Interviewer: The target is a SnoaL-like domain-containing protein from Nocardioides: MPRLPPVDRLDLDDLVHRYAVLVDQRAFTAVGELFTPDAELVLPDPPTSLRPTVEVRGRDAVIGALGRLTGFAATFHAVVGRVADADPGDPDRATGRVACEAHHVSVDEDGRARDLTWYLHYDDAYARIDDRWLIARRALSVDVIATGPVRKVRADG

The starting binder is a nanobody, numbered sequentially along its chain: EVQLQASGGGLVQPGGSLRLSCAASGILSKLFAMSWYRQAPGKQREVVATIFPLSITDYQDSVEGRFTISRDMAKNTVYLQMNSLKPEDTAVYFCNARLTSNPKLSYWGQGTQVTVSS

A model of the two together, with the target as the first chain:
């Protein structure tokens, strides 16, 4: 497998973790800046498909789609593994695969809280533009859907 | 303001199927979650299924695998496909919507009766 230079591996690692941190902080405009202007985010469509089938094209559309997560009382994207590989034909391109537990906490009208967890993988394509690595395509595949009770959610504005 | 109209209830034999529809009007692009609830006589109203953004869904354990919630954004309609119906599914079914801007504020539709008996 082609090896990325160490600085590029570190930058791609930061990019992947930055997405997770910023989504959970509700900094969706900043999340959009992690994507190329014409990037694709491809989402699953449970229960019809756990594989990526719903295409979101362009930075503004990505911001809009992720912004709807604001309605959850909390989200927590746990990045549990990441690999990245160089494109053998283009030093300004790379691919990655990321393992993530995406937790979505909802609270109903009765105050009952539930954790809606996607055990997922991202299949990523990255591009270096103006010396910055960005996400050109992120496709989400859900491997497991789990649900469970939540005892307490921190009440932050 | 969102107004919700539920329909599709009826009388069906055990093992049968029904499809409930909930047509929404008003400011629909702002919806965070759409849910189906049910209430049997003498029982508390309970959530049956919910669909959230990015097609995240949740189901009550007793209906998992038998019921499917889905939506058609072009028609502003949420569906509940109910298969393998049992007498304990007999209830009035209600749809509910919550806004992205205020998920604690919800809107309720009128109920539609589902009766499962031989």
């Amino acid at each position: 497998m082609p090896r990325l230079p160490p600085v590029d591996r570190l930058d791609l690692d930061d990019l992947v973790h930055r997405y997770a941190v910023l989504v959970d902080q509700r900094a969706f405009t900043a999340v959009g800046e992690l994507f190329t202007p014409d990037a694709e985010l491809v989402l699953p469509d449970p229960p019809t498909s756990l594989r990526p089938t719903v295409e979101v094209r362009g930075r503004d559309a990505v911001i809009g789609a992720l912004g709807r997560l604001t309605g959850f009382a909390a989200t927590f994207h746990a990045v549990v593994g990441r690999v990245a590989d160089a494109d053998p034909g283009d030093p300004d391109r790379a691919t990655g695969r990321v393992a993530c537990e995406a937790h979505h906490v909802s609270v109903d009208e009765d105050g009952r809280a539930r954790d809606l967890t996607w055990y997922l993988h991202y299949d990523d394509a990255y591009a270096r533009i103006d010396d910055r690595w960005l996400i050109a395509r992120r496709a989400l595949s859900v491997d497991v859907i789990a649900t469970g009770p939540v005892r307490k959610v921190r009440a932050d504005g | 303001e969102v107004q919700l109209q539920a329909s599709g209830g009826g009388l069906v034999q055990p093992g049968g199927s029904l499809r409930l529809s909930c047509a929404a009007s008003g400011i629909l692009s702002k919806l965070f979650a759409m849910s189906w609830y049910r209430q049997a006589p003498g029982k508390q109203r309970e959530v049956v299924a919910t669909i959230f953004p990015l097609s995240i869904t949740d189901y009550q354990d007793s209906v998992e695998g038998r019921f499917t919630i889905s939506r058609d954004m072009a028609k502003n309609t949420v569906y509940l496909q109910m298969n393998s119906l049992k007498p304990e599914d007999t209830a009035v079914y209600f749809c509910n919507a919550r806004l992205t801007s205020n998920p604690k504020l919800s809107y309720w539709g009128q109920g539609t009766q589902v009766t499962v008996s031989s």

Designer: Every structure and binding effect discussed here is computed, not measured.

Interviewer: The first step is L31→Y, in the binder's CDR1. The leucine makes a backbone hydrogen bond to the target's R68. How is predicted binding affected?

Designer: Negatively, by a large margin. The binder no longer settles into a reliable pose. Perhaps the bulky ring does not fit here, but there are no dependable contacts to confirm that. The starting design remains our baseline, the best so far.

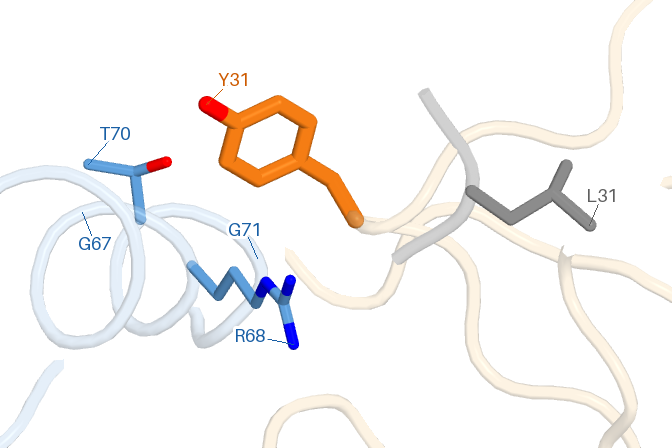
L31→Y near target G67, R68, T70 and G71, with the old side chain gray, the new one orange and target residues blue. Here and below, any dashes link polar atoms that lie close in one sampled model; the text counts only contacts that most of the models share.

Interviewer: In CDR3, R98 hydrogen-bonds to the backbone of target V107. What is the expected affinity change for R98→K?

Designer: None to speak of. Lysine forms a salt bridge with target E109 instead, so one polar contact seems to substitute for another. The baseline keeps arginine.

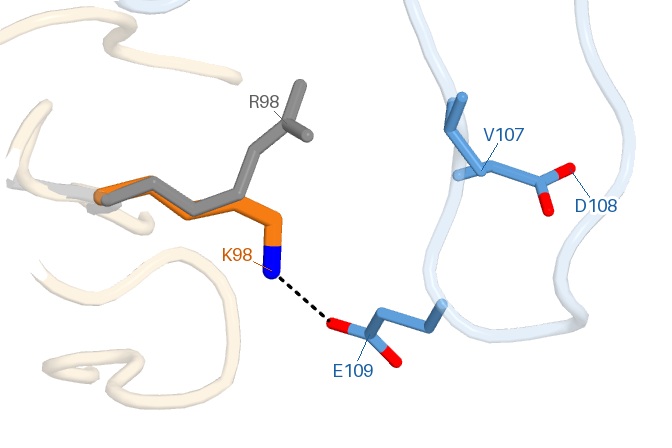
R98→K beside target V107, D108 and E109.

Interviewer: F32, in CDR1, rests against target G71 and F72. Is the F32→L variant predicted to bind more tightly than the baseline?

Designer: No, more weakly, so F32 stays. Leucine reaches G71 but not F72, and the hydrogen bonds from binder L31 and R98 disappear. Glycine has no side chain, leaving a surface that a flat ring can lie against, and leucine probably cannot cover both that and the neighboring phenylalanine.

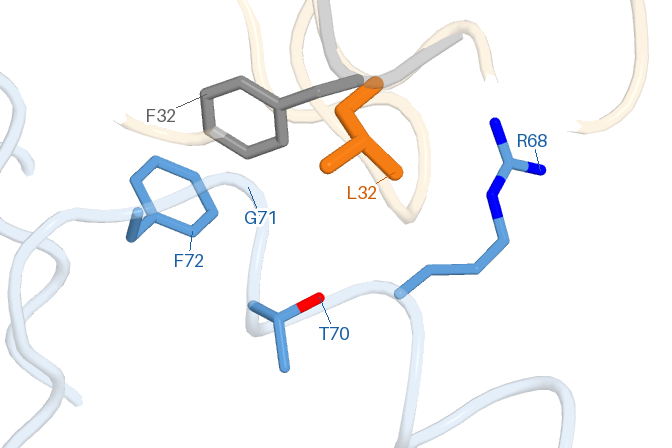
F32→L with target R68, T70, G71 and F72.

Interviewer: L54, in CDR2, touches target L43, A65 and L69. Does L54→W represent a predicted improvement in binding?

Designer: Yes, and it becomes the baseline. Tryptophan keeps those contacts, adds target L41, L66, W118 and L140, and hydrogen-bonds to the backbone of A65. These residues form a hydrophobic pocket that leucine apparently fills only partly. The larger indole ring can bury more surface while offering its NH to a backbone carbonyl.

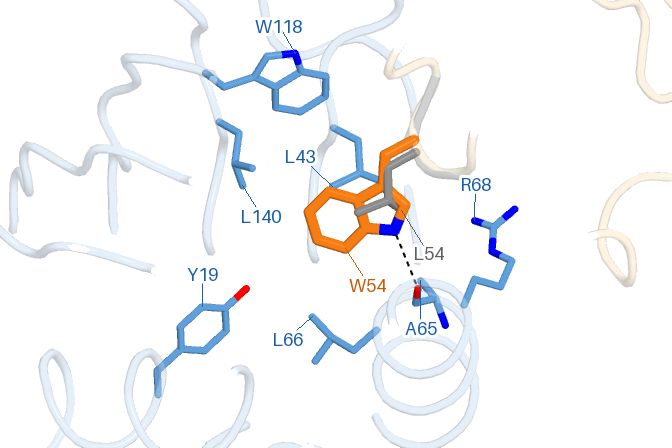
L54→W among target L43, A65, L66, W118 and L140.

Interviewer: T100, in CDR3, has no lasting contact with the target. How does T100→N affect modelled binding?

Designer: It doesn't, really. Asparagine finds no steady partner either, which is probably why this exchange of small polar residues matters so little. The baseline keeps threonine.

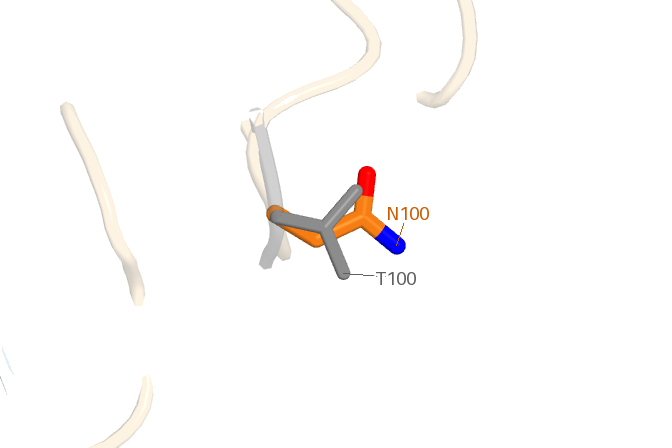
T100→N, with no target residue close enough to be drawn.

Interviewer: The next step is F32→I + Y59→W. F32 lies on target G71 and F72, while Y59, in CDR2, only grazes target R114. What is the expected affinity change?

Designer: A decrease, and neither mutation is kept. Isoleucine touches G71 alone, and W59 makes no consistent contact. Losing F72 echoes the leucine result, though this pair cannot tell us how much each mutation costs.

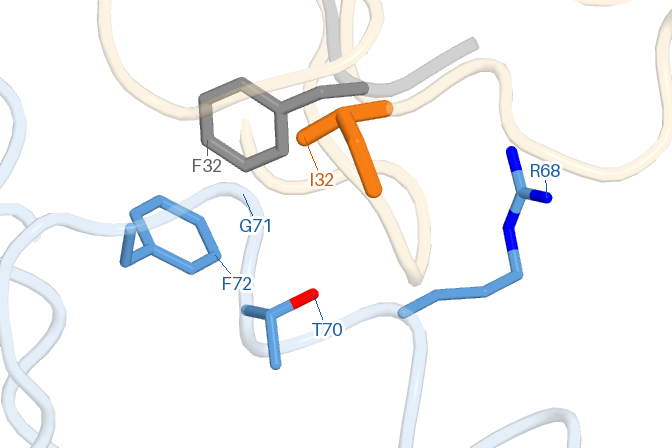
F32→I near target R68, T70, G71 and F72.

Interviewer: In the current baseline, L31 has no steady target contact. Is L31→I predicted to bind more tightly?

Designer: Yes, and I31 joins W54 in the baseline. The backbone hydrogen bond to target R68 returns, and binder S106 hydrogen-bonds to target E109, although a few packing contacts elsewhere are lost. Isoleucine branches close to the backbone, so it may help hold the loop in a useful shape.

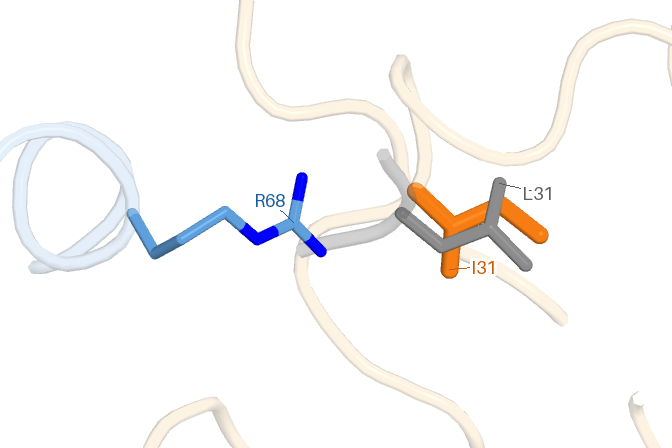
L31→I beside target R68.

Interviewer: Back to F32 and its contacts with target G71 and F72. Is F32→M a predicted improvement?

Designer: No, a regression, so it is dropped. Methionine touches target R68 and G71 but misses F72, and binder S106 loses its bond to E109. A flexible hydrophobic chain seems a poor substitute for the ring.

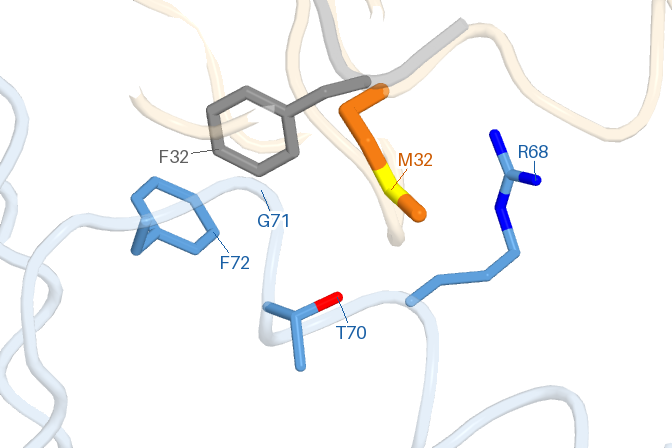
F32→M with target R68, T70, G71 and F72.

Interviewer: Now F32→R + P103→H. F32 covers target G71 and F72, and P103, in CDR3, also touches G71. How is computed binding affected?

Designer: Very negatively, and the baseline stands. R32 contacts target R68 and G71 and hydrogen-bonds to T70. H103 bonds to the backbone of target V107 and touches D108 and E109. But position 32 loses F72, and binder R98 and S106 lose their hydrogen bonds. The new polar contacts apparently fail to compensate, though either mutation could be responsible.

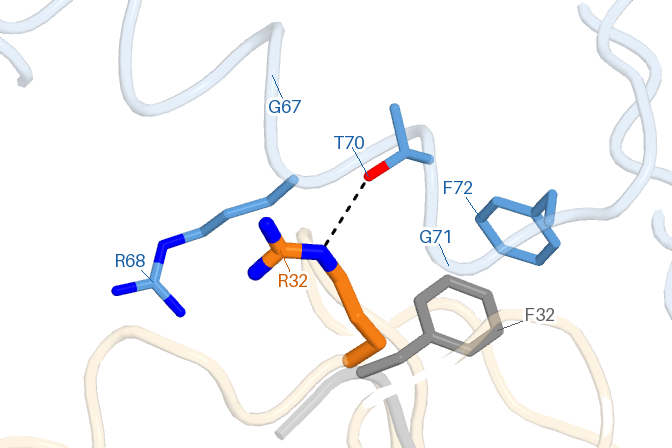
F32→R near target G67, R68, T70, G71 and F72.

Interviewer: W54 touches seven target pocket residues and bonds to the A65 backbone. What affinity change is expected from the reversion W54→L?

Designer: A decrease, so tryptophan stays. Leucine reaches only L43, A65 and L69, and its side chain cannot make the hydrogen bond. That supports the idea that filling the pocket matters, with I31 present too.

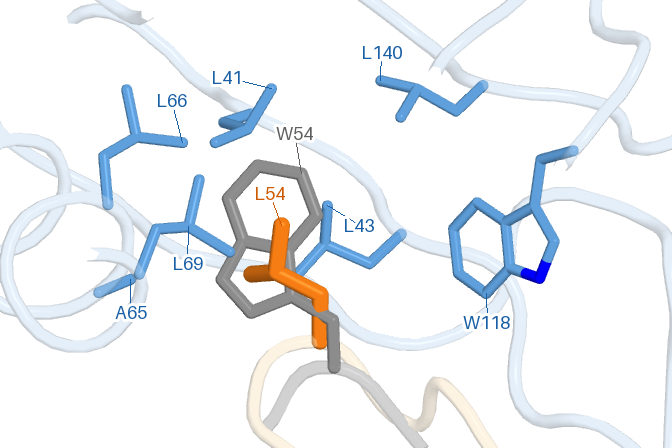
W54→L among target L41, L43, A65, L66, L69, W118 and L140.

Interviewer: D58, in CDR2, forms a salt bridge with target R114 and sits against both R114 and L116. Is D58→E predicted to bind more tightly?

Designer: No, binding is modelled as weaker, and aspartate stays. Glutamate keeps the same partners and the salt bridge, so the contacts don't explain the loss. Its longer chain might cost more to hold in place.

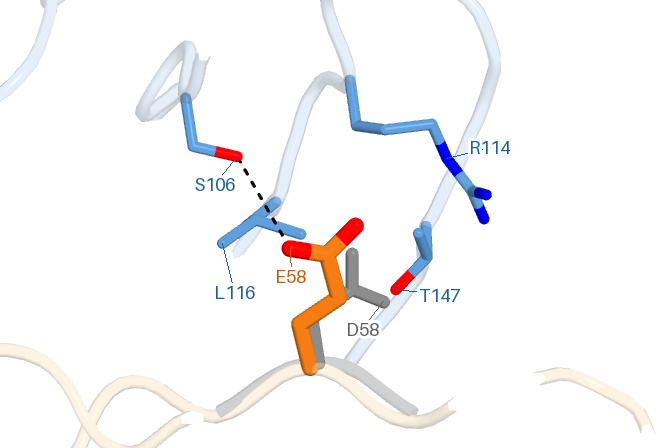
D58→E with target S106, R114, L116 and T147.

Interviewer: Its neighbor T57 just brushes target L116 and T147. Does T57→Q improve predicted binding?

Designer: No, it is neither better nor worse, and threonine is retained. Glutamine hydrogen-bonds to the backbone of target P46, but binder S55 loses contact with P47 and binder S106 loses its bond to E109. The gains and losses may cancel.

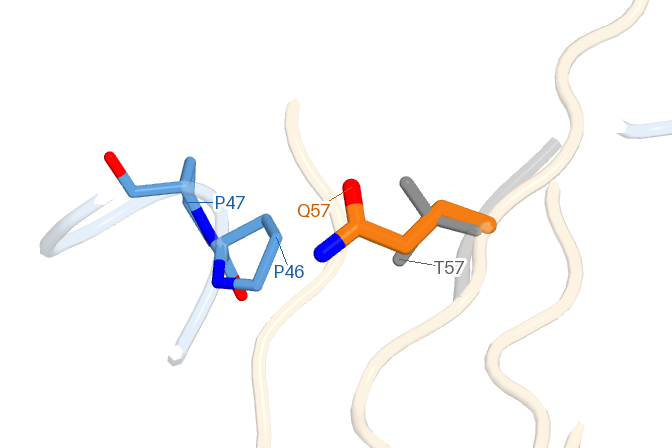
T57→Q beside target P46 and P47.

Interviewer: Next is I31→P + F32→G. I31 makes the backbone hydrogen bond to target R68, and F32 lies against G71 and F72. What happens to predicted binding?

Designer: It falls a long way, and both are discarded. P31 keeps the bond to R68, but G32 scarcely reaches G71. Removing the ring is a plausible cause, although proline beside glycine could also alter how the loop sits.

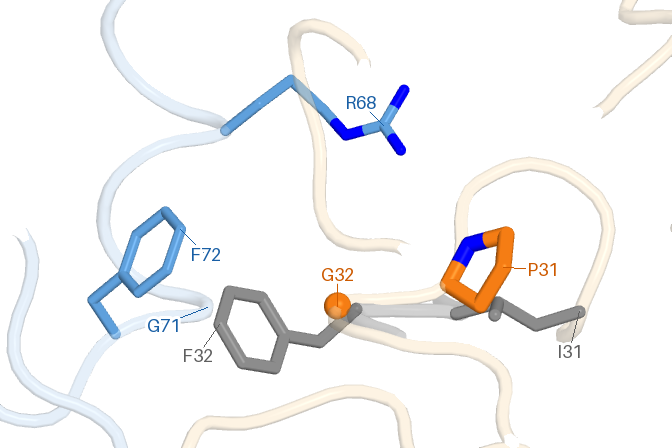
I31→P + F32→G near target R68, G71 and F72.

Interviewer: Then I56→M + T100→N. I56, in CDR2, contacts target F72, H104, L116 and W118, and T100 now touches target T70. What is the expected affinity change?

Designer: An increase, and both enter the baseline. M56 keeps the same four partners. N100 hydrogen-bonds to the backbones of target G67 and G71 and rests against R68. Binder D58 also gains a hydrogen bond to target T147, while giving up its packing against R114 and L116.

Interviewer: Can you tell which mutation is responsible?

Designer: No. Flexible methionine may fit its site better, and asparagine's amide suits exposed backbone groups. T100→N alone made little difference earlier, but that baseline lacked I31 and position 100 had no steady contact, so the comparison doesn't separate them.

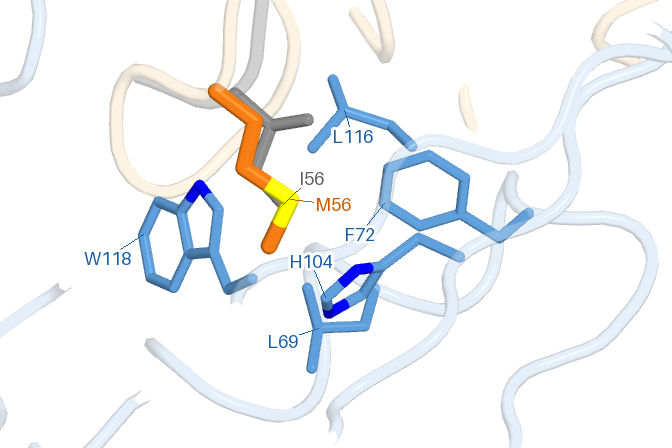
I56→M among target L69, F72, H104, L116 and W118.

Interviewer: M56 now sits against target F72, H104, L116 and W118. Is M56→Y predicted to bind more tightly?

Designer: No, far more weakly, so methionine stays. No trustworthy pose emerges. My inference is that a site accepting isoleucine and methionine has too little room for a rigid ring with a polar hydroxyl.

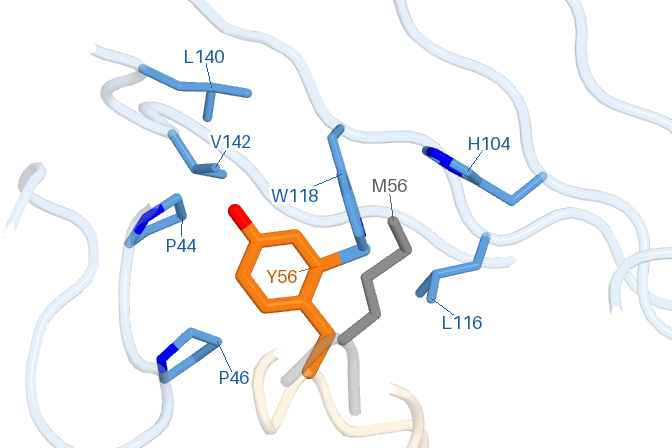
M56→Y near target P44, P46, H104, L116, W118 and L140.

Interviewer: Consider F32→N + W54→I. F32 contacts target G71 and F72, and W54 occupies the pocket and bonds to the A65 backbone. Is this a predicted improvement?

Designer: No, a large regression, and neither is adopted. N32 touches G71 and hydrogen-bonds to target T70 but loses F72. I54 reaches only L43. A new salt bridge from binder R45 to target E109 evidently does not make up for this. Both aromatic rings go at once, so the loss cannot be divided between them.

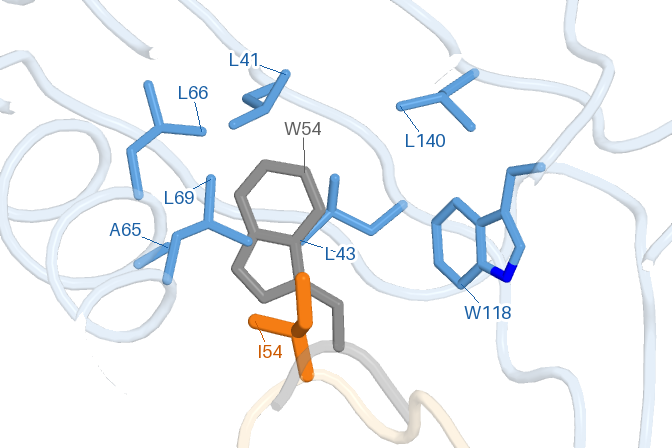
W54→I among target L41, L43, A65, L66, L69, W118 and L140.

Interviewer: W54 still has its pocket contacts and the bond to target A65. With M56 and N100 present, how does W54→L affect predicted binding?

Designer: Negatively, and tryptophan is kept. Leucine now touches only L69, and binder N100 loses its hydrogen bonds to target G67 and G71. That suggests the filled pocket also helps position the binder for contacts made by CDR3.

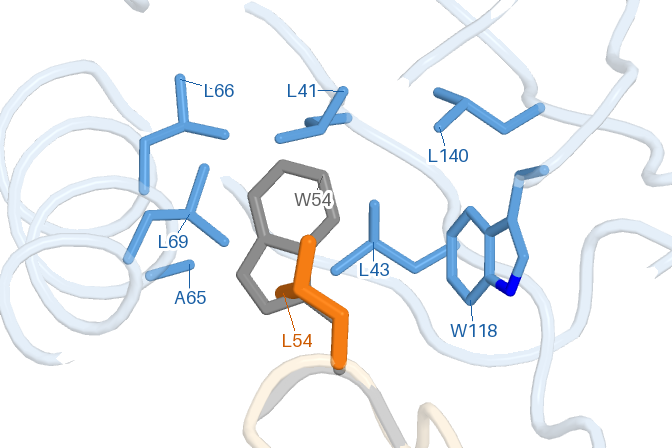
W54→L with target L41, L43, A65, L66, L69, W118 and L140.

Interviewer: Which design is best overall?

Designer: The one carrying L31→I + L54→W + I56→M + T100→N. It is predicted to bind far better than the start, with a confidently modelled interface: EVQLQASGGGLVQPGGSLRLSCAASGILSKIFAMSWYRQAPGKQREVVATIFPWSMTDYQDSVEGRFTISRDMAKNTVYLQMNSLKPEDTAVYFCNARLNSNPKLSYWGQGTQVTVSS

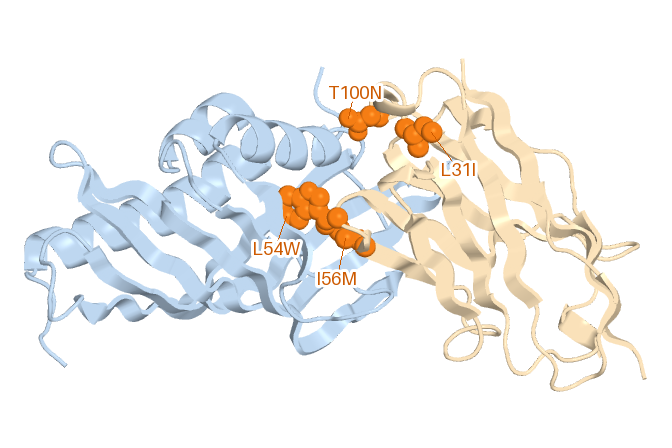
The final complex, with the target pale blue, the binder pale orange and side chains that differ from the start as orange spheres.

Interviewer: So what does this target want from a binder?

Designer: The predictions favor a hydrophobic core built largely from CDR2. Position 54 does best with tryptophan, filling the target pocket and bonding to the A65 backbone. Position 56 suits a nonaromatic hydrophobic chain, methionine in the best design, against target F72, H104, L116 and W118. In CDR1, phenylalanine is favored at 32, spanning target G71 and F72. Binder F52 and P53 also contact F72, though neither is varied here.

Around that core, the predictions favor aspartate at 58 for the salt bridge to target R114, and isoleucine at 31, although its bond to R68 does not persist in the final model. Asparagine at 100 bonds to the target backbone, but its benefit appears only together with M56. Lysine at 98 and glutamine at 57 are tolerated without gain.

The changes to avoid, by these predictions, are tyrosine at 31 or 56, a smaller side chain at 54, glutamate at 58, and giving up the ring at 32, since every variant that does so fares worse, even those that add hydrogen bonds.